# Side-chain changes in a nanobody designed against a bacterial UBP-type domain

## The starting design

The target was a bacterial UBP-type domain-containing protein, and the binder was a 119-residue nanobody. All structures and outcomes here were computed, and none was checked by experiment.

Target sequence: MPNETCGHIEAITDVRHAATRECAECVKTGARWMHLRTCQSCGVTLCCDSSPNRHASKHARAADHPVIASAEPGERWLYCYPDDAYAEY

Starting nanobody: QVQLQESGGGLVQAGGSLRLSCAASGTTSNVIDDGWYRQAPGKQREWVAGIDRRGRTYYADFVKGRFTISRDNAKNTVFLQMNSLKPEDTAVYYCNRIYRGGGRLLEPWGKGTQVTVSS

The two are predicted to dock like this:
């Protein structure tokens, strides 16, 4: 199936991957997460929206960093929060 | 809005087989990924297998060759065929679906099904 069109996703030439398998904000308080997402603007890895703290989507809105990549094993996809757009790489 | 129900777990002797099912209710559109995870007592939840929207399958190294993930889109159901089971496969198995709905990314989890492999 074709990938969705989004200018933010199309601007990505090299996908940034997690340096460590943890949510950078959750570890400061000992909080837990479910899935990890890596911001494609600054490279930080943060927890997903099924996690209690939802750091990734909060960061995307607060910093205007629209695109994440899944940081979970076997997942090769990008998501743009403001455009609700998805692409595989 | 999507709800997931796992079934097919149980007690089996080492070397045996089980087939897990994950029945999804709700949308079959806008699905990004379906996956199986497991969690043994005192351990972190770990990824087992995934199947993407194109039907490509992926496996963790520790289960490759013994487990097969599949999906029946007509029944909105994801399966995990587990063969050659070992005592270390004992865990609660969860399915997870990632999909888009209501203008956002949604990631429901099932309640889990217990798999116990006796030596």
């Amino acid at each position: 199936m074709p990938n969705e069109t989004c200018g933010h996703i199309e601007a990505i030439t090299d996908v940034r991957h997690a340096a460590t398998r943890e949510c950078a904000e959750c570890v400061k308080t000992g909080a837990r997460w479910m899935h990890l997402r890596t911001c494609q603007s600054c490279g930080v890895t943060l927890c997903c929206d099924s996690s209690p703290n939802r750091h990734a989507s909060k960061h995307a809105r607060a910093a205007d960093h629209p695109v994440i990549a899944s940081a979970e094993p076997g997942e090769r996809w990008l998501y743009c929060y403001p455009d609700d757009a998805y692409a595989e790489y | 809005q999507v709800q997931l129900q796992e079934s097919g777990g149980g007690l089996v002797q080492a070397g045996g087989s089980l087939r897990l099912s994950c029945a999804a209710s709700g949308t079959t559109s806008n699905v990004i990924d379906d996956g199986w995870y497991r969690q043994a007592p005192g351990k972190q939840r770990e990824w087992v297998a995934g199947i993407d929207r194109r039907g490509r399958t992926y496996y963790a190294d520790f289960v490759k060759g013994r487990f097969t993930i599949s999906r029946d889109n007509a029944k909105n159901t994801v399966f995990l065929q587990m063969n050659s089971l070992k005592p270390e496969d004992t865990a609660v198995y969860y399915c997870n679906r990632i999909y888009r709905g209501g203008g956002r990314l949604l990631e429901p989890w099932g309640k889990g099904t217990q798999v116990t492999v006796s030596s």

Residues are numbered sequentially along each chain, without an antibody numbering scheme.

In the starting model, binder I32 in CDR1 and I98 and L105 in CDR3 lay against target W77, on a strand surface that also carried Y79 and Y86. CDR2 presented arginines to target E88, while CDR3 residue E107 paired with target R37. The framework also took part, with binder W47 on target P73 and G74, and W109 on target M34 and H35.

Each candidate was made by changing the incumbent, the best design up to that point, and was compared with it. Changes carried forward only when a candidate became the incumbent.

## CDR1 and CDR3 at the target's strands

Per the model, I32→L in CDR1 probably impaired recognition of the target. The isoleucine had packed against target W77 and Y86, whereas the leucine could not be placed reliably. The two side chains are equal in size, so the position of the branch may matter against these rings.

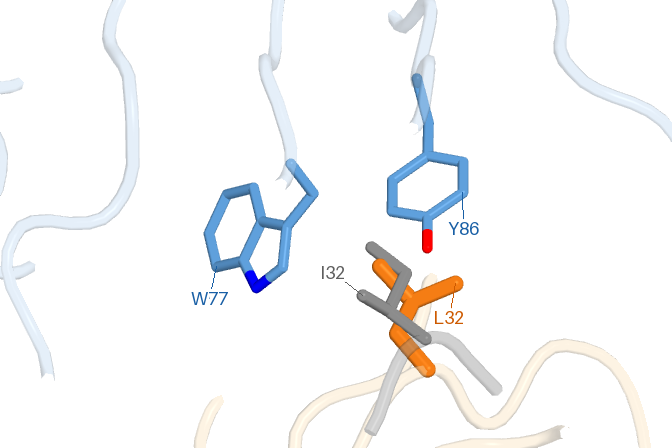
I32→L beside target W77 and Y86, with the old side chain in gray, the new one in orange and target residues in blue. Throughout, dashed lines are the polar contacts of just the one model drawn; the text goes by what most predictions agree on, which may be fewer bonds.

In terms of predicted binding, E107→L in CDR3 made the binder far inferior to the incumbent. The glutamate had formed a salt bridge with target R37 and hydrogen bonds to H35 and S50. Leucine can supply neither, which plausibly explains why no dependable complex emerged.

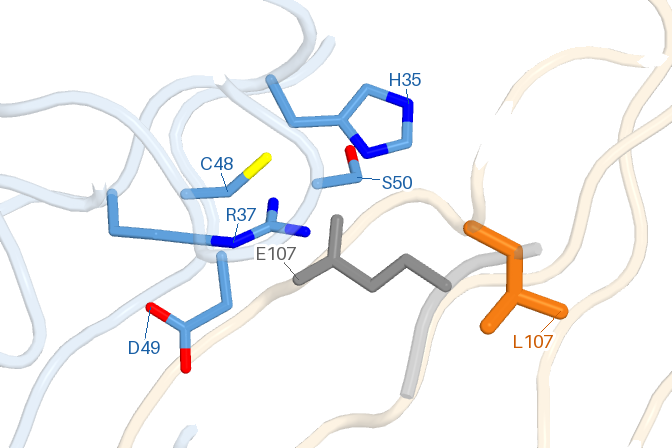
E107→L overlaid on the earlier pose, with target H35, R37, C48, D49 and S50.

## CDR2 and the target's C-terminal end

D52→A in CDR2 was likely beneficial for binding in the model, and this candidate became the incumbent. The aspartate had sat close to target E88, another acid, which the alanine only grazed. Binder R54 gained a backbone hydrogen bond to E88 and R56 reached target G74 and R76, although R53 lost its salt bridge with E88. Relief of charge repulsion probably outweighed the losses.

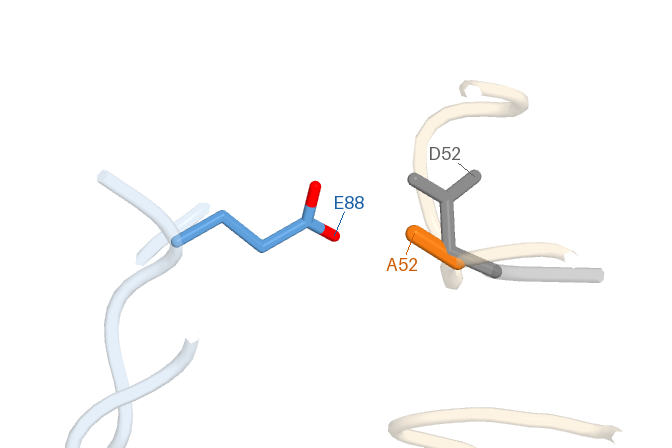
D52→A beside target E88.

The variant with R56→N in CDR2 and I98→L in CDR3 seemed, by prediction, to bind much less strongly than the incumbent. R56 had hydrogen-bonded to the backbone of target G74 and rested on R76, and the shorter asparagine did neither. L98 still met target W77, but binder D33 and Y58 lost their packing on target E75. The separate cost of each change was unresolved.

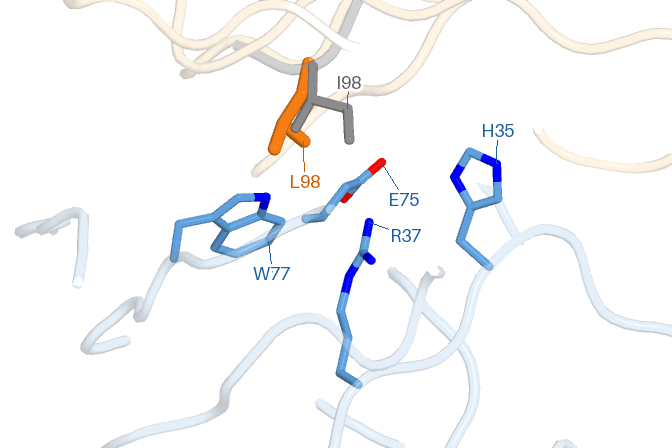
I98→L with target H35, R37, E75 and W77.

Together, R54→Y and R56→Q in CDR2 probably weakened modelled recognition severely. Position 54 left target E88 for M1 and P2, and Q56 found no lasting partner. Removing two positive charges near an acidic residue may have loosened the loop, despite new framework contacts with target G74 and E75.

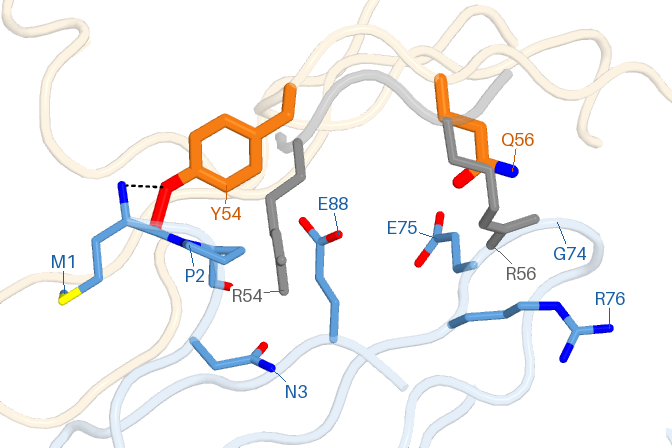
R54→Y and R56→Q with target M1, P2, G74, E75, R76 and E88.

## The CDR3 tip and neighboring CDR1

I32→M in CDR1 with R100→Y in CDR3 presumably left the binder far behind the incumbent in predicted binding. I32 had rested on target W77 and Y86, while R100 had formed a salt bridge with target E4 and hydrogen-bonded to the D84 backbone. Neither replacement had a trustworthy placement. The earlier leucine result made position 32 a suspect, without clearing the tyrosine.

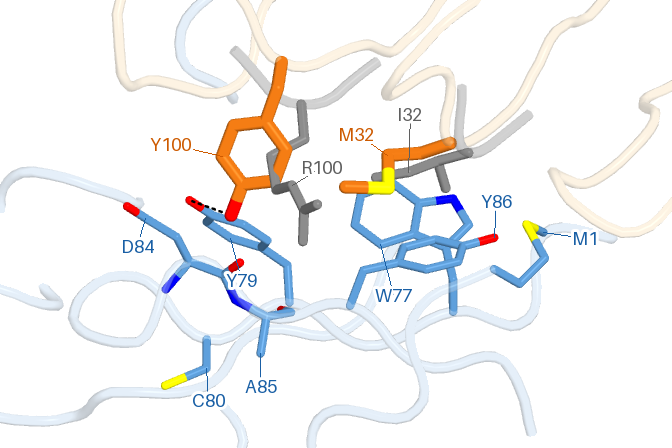
I32→M and R100→Y with target W77, Y79, D84 and Y86.

R100→F with G103→R, both in CDR3, was predicted to be beneficial for binding, and the pair entered the incumbent. F100 gave up the salt bridge with target E4 but packed on Y79, D84 and Y86, a largely aromatic patch suited to a phenyl ring. R103 kept the glycine's backbone hydrogen bond to target D84, lost the one to Y79, and added packing on Y81 and P82. Binder G102 also gained a backbone bond to D84. Neither change was tested alone.

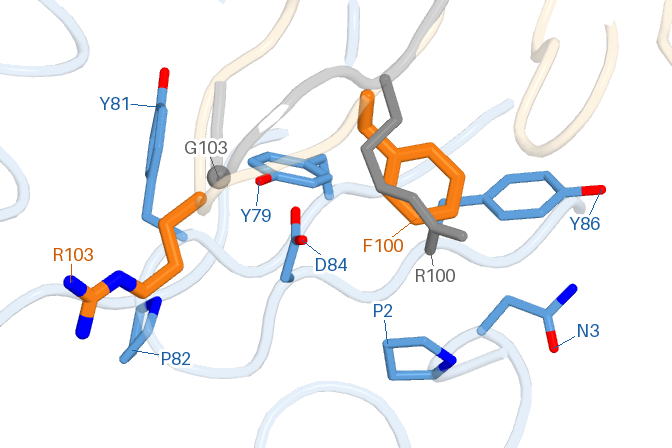
R100→F and G103→R with target Y79, Y81, P82, D84 and Y86.

The R104→L variant in CDR3 appeared in the model to bind less strongly than the incumbent. Both residues hydrogen-bonded to target Y79 through their backbone, so the contacts did not explain the decline.

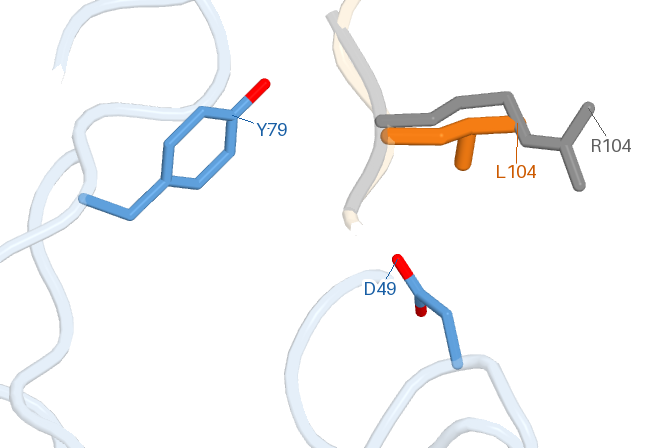
R104→L with target D49 and Y79.

According to the model, R104→S probably damaged recognition badly. The pose became uncertain, although serine could in principle make the same backbone bond to target Y79. Since leucine had also fared worse, the arginine may have supported the loop's shape or provided useful charge near an acidic surface.

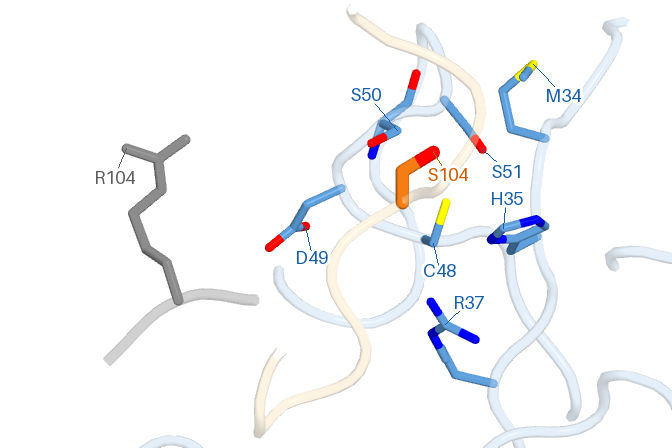
R104→S overlaid on the earlier pose, with target H35, R37, D49 and S50.

For predicted binding, D33→F in CDR1 combined with R104→S presumably made the binder far inferior to the incumbent. D33 had lain against the like-charged target E75, but no reliable structure showed what phenylalanine did there. R104→S had caused a similar drop alone, so this candidate said little about position 33.

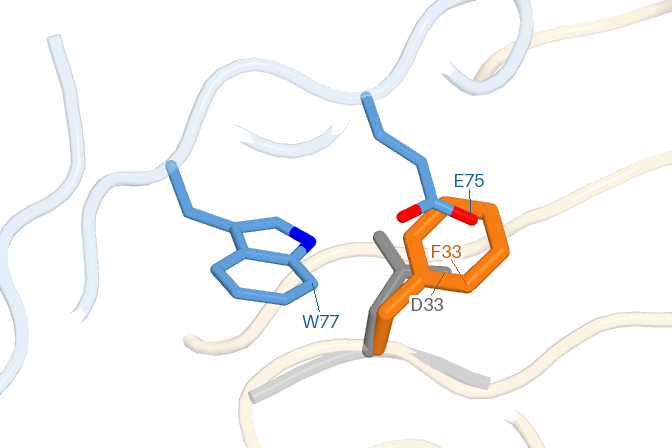
D33→F overlaid on the earlier pose, with target E75 and W77.

## CDR1, the base of CDR3 and adjoining CDR2

S29→L with V31→Y, both in CDR1, was likely very detrimental to modelled binding. The original residues had only brushed target M1 and Y86, respectively, and the variant had no well-defined pose. Lost contacts hardly accounted for this, though the added bulk may have disturbed the loop.

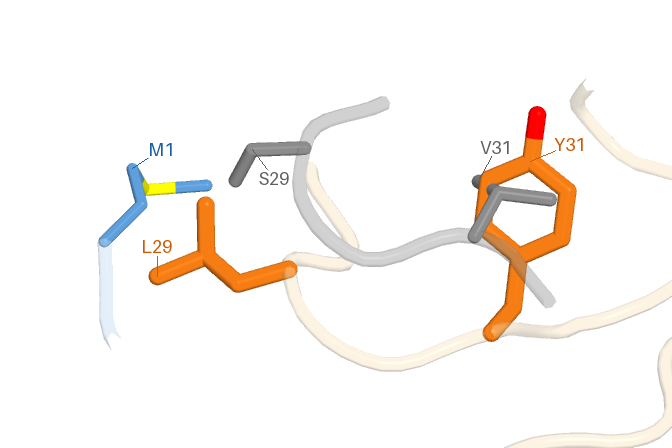
S29→L and V31→Y overlaid on the earlier pose, with target M1.

It seemed from the prediction that S29→L with E107→S gave much weaker binding than the incumbent. No credible complex was obtained. S29 had been peripheral, whereas E107 had engaged target R37 and H35. Serine is short and uncharged, so loss of the salt bridge was the likelier cause, though it was not isolated.

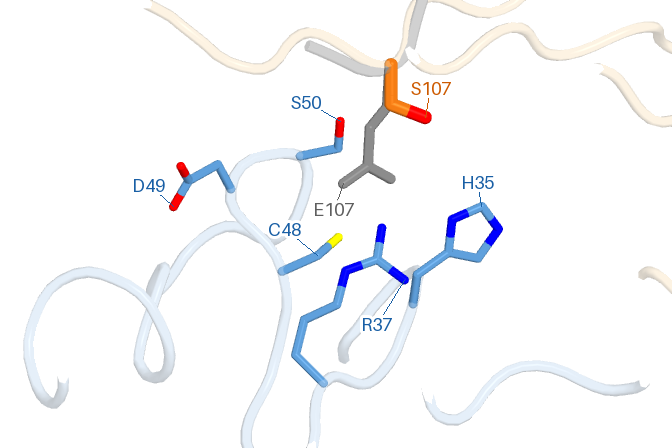
E107→S overlaid on the earlier pose, with target H35, R37, C48, D49 and S50.

Per the model, Y58→L in CDR2 with L105→I in CDR3 probably impaired recognition greatly. Y58 had covered target G74 and E75, and L105 had packed on target W77 and Y79. Neither new residue could be located with confidence. Losing the flat ring or shifting the aliphatic branch could each have spoiled the fit.

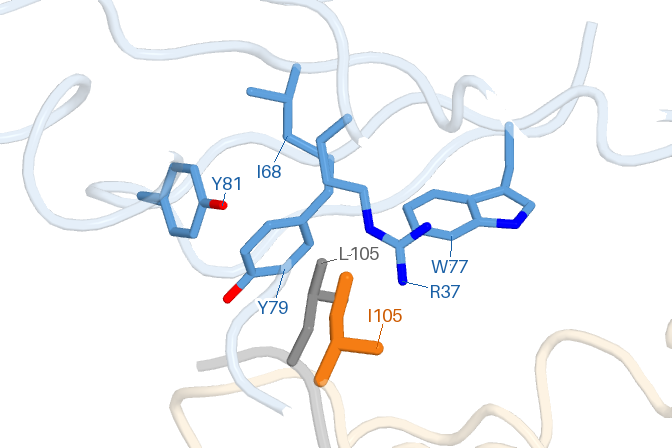
L105→I with target R37, I68, W77, Y79 and Y81.

I32→Y with E107→Q presumably put the binder far below the incumbent in predicted binding. The pose was again indeterminate. Tyrosine may have crowded target W77 and Y86, where the isoleucine had packed, while glutamine kept the glutamate's shape but lacked the charge to pair with target R37. Both positions had already proved sensitive alone.

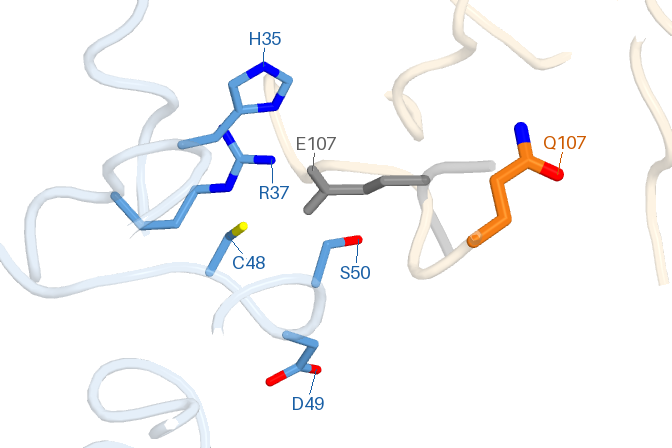
E107→Q overlaid on the earlier pose, with target H35, R37, C48, D49 and S50.

S29→L with D33→F, both in CDR1, was likely favorable for binding in the model, and this candidate became the incumbent. F33 removed an acid from beside target E75 and packed on G74, E75 and W77. Binder Y37 moved its hydrogen bond from target H35 to E75, while R56 lost its bond to target G74. L29 made no persistent contact, so the structure pointed to F33 as the source of the gain, although no candidate isolated it.

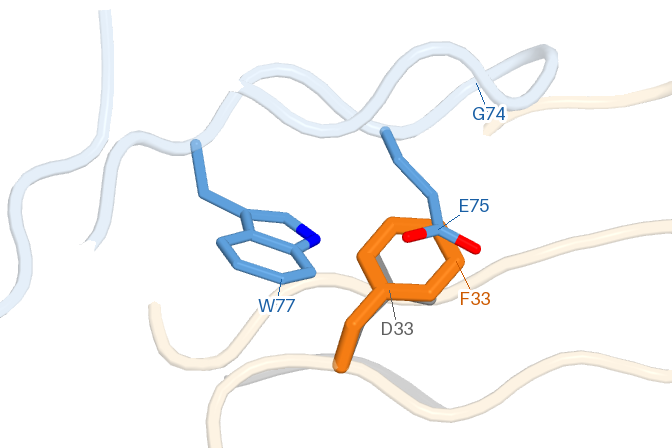
D33→F with target G74, E75 and W77.

The variant carrying I32→W and A52→N appeared, in prediction, to bind far less strongly than the incumbent. Its placement was unreliable. Tryptophan may have been too large for the isoleucine's site on target W77 and Y86, and asparagine restored aspartate-like bulk beside target E88. Either could have contributed.

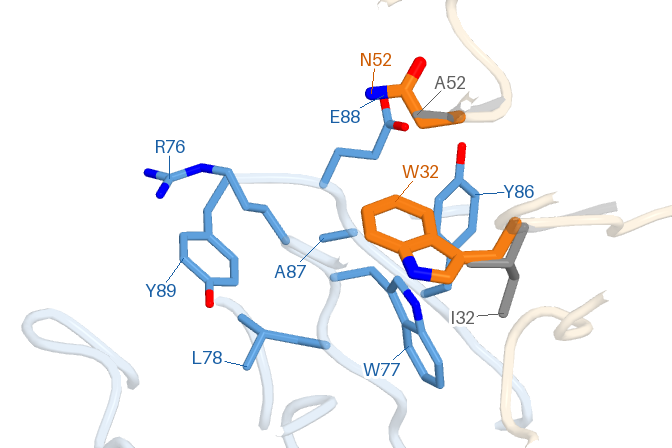
I32→W and A52→N overlaid on the earlier pose, with target W77, Y86 and E88.

## CDR2 and the flanking loops

In the model, F33→N in CDR1 with R53→S in CDR2 probably caused a large loss of recognition. No settled pose resulted. Asparagine lacked the ring that had covered target G74, E75 and W77, and serine could not reproduce the salt bridge from R53 to target E4.

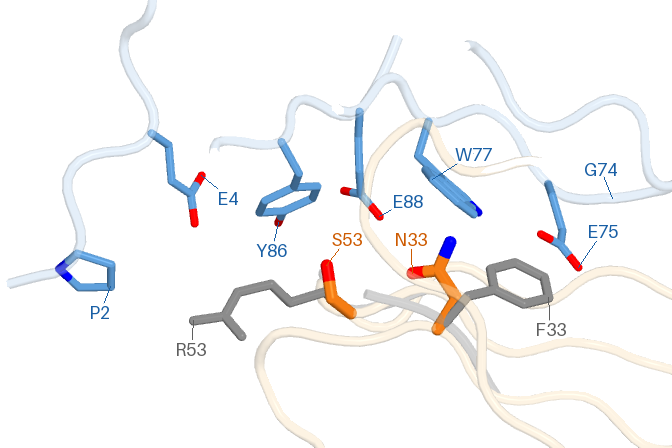
F33→N and R53→S overlaid on the earlier pose, with target E4, G74, E75, W77, Y86 and E88.

In terms of predicted binding, R53→S with Y58→Q, both in CDR2, left the binder on par with the incumbent, which was retained. S53 kept a hydrogen bond to target Y86 but lost the contacts with E4 and E88. Q58 stayed on target G74 while leaving R76. This tolerance suggested that F33→N had been the main liability in the preceding candidate.

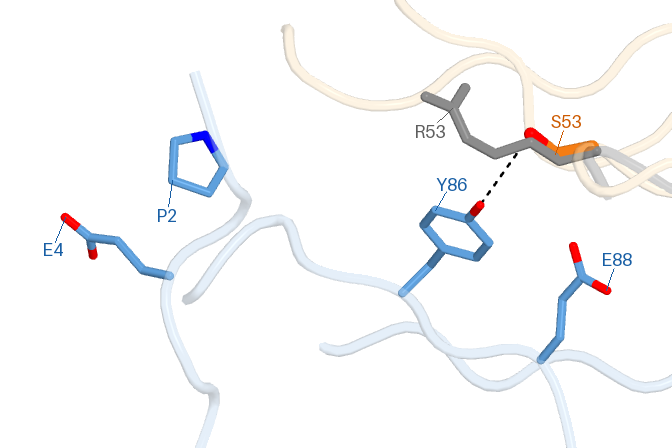
R53→S with target P2, E4, Y86 and E88.

R103→L with L105→Y, both in CDR3, was expected to be highly detrimental to binding relative to the incumbent. L103 lost the backbone hydrogen bond to target D84 and scarcely reached that residue. Y105 still packed on target W77 and Y79, but binder Y58 lost contact with target R76. The larger ring may have shifted the binder, or the loop may have needed its arginine.

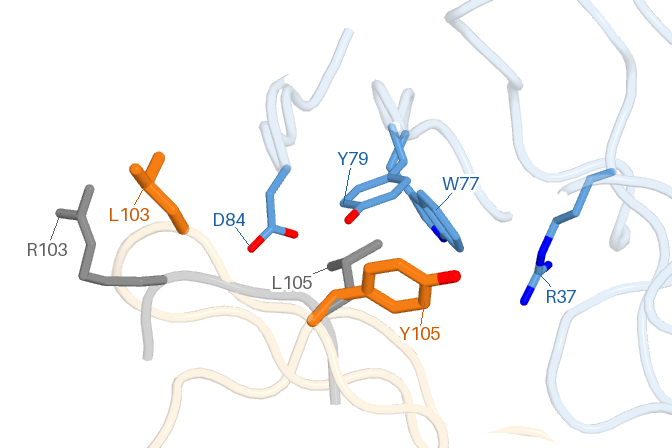
R103→L and L105→Y with target R37, W77, Y79 and D84, the old binder overlaid on the new pose.

## The resulting interface

The best design overall carried S29→L, D33→F, D52→A, R100→F and G103→R. Its interface was modelled with confidence, and its predicted binding was far better than that of the starting design.

Final nanobody: QVQLQESGGGLVQAGGSLRLSCAASGTTLNVIFDGWYRQAPGKQREWVAGIARRGRTYYADFVKGRFTISRDNAKNTVFLQMNSLKPEDTAVYYCNRIYFGGRRLLEPWGKGTQVTVSS

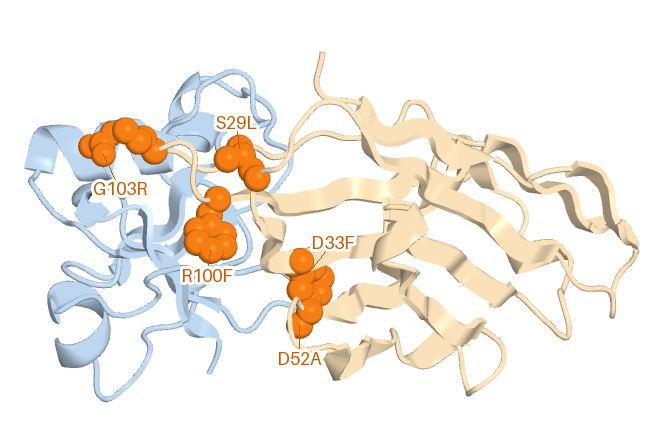
The final complex, with the target in pale blue, the binder in pale orange and side chains that differ from the start as orange spheres.

The predictions favored close hydrophobic coverage of target W77, Y79 and Y86 by binder I32, F33, I98, F100 and L105. Shape appeared to matter, since even leucine was disfavored at 32. Phenylalanine at 33 and 100 and arginine at 103 each arrived in a favorable pair of changes, so their individual value remained an inference.

Around this core, the predictions favored glutamate at binder position 107 to pair with target R37, a small neutral residue at 52 beside target E88, and a CDR3 tip that offered backbone hydrogen bonds to target D84. Arginine was preferred at binder position 104 for reasons the contacts left unclear, and was best kept at 54 and 56 on the evidence of combined changes. Positions 53 and 58 tolerated smaller polar residues together. The features to avoid were acids facing target E88 and probably E75, loss of the charge at binder position 107, and reshaped or enlarged side chains at 32.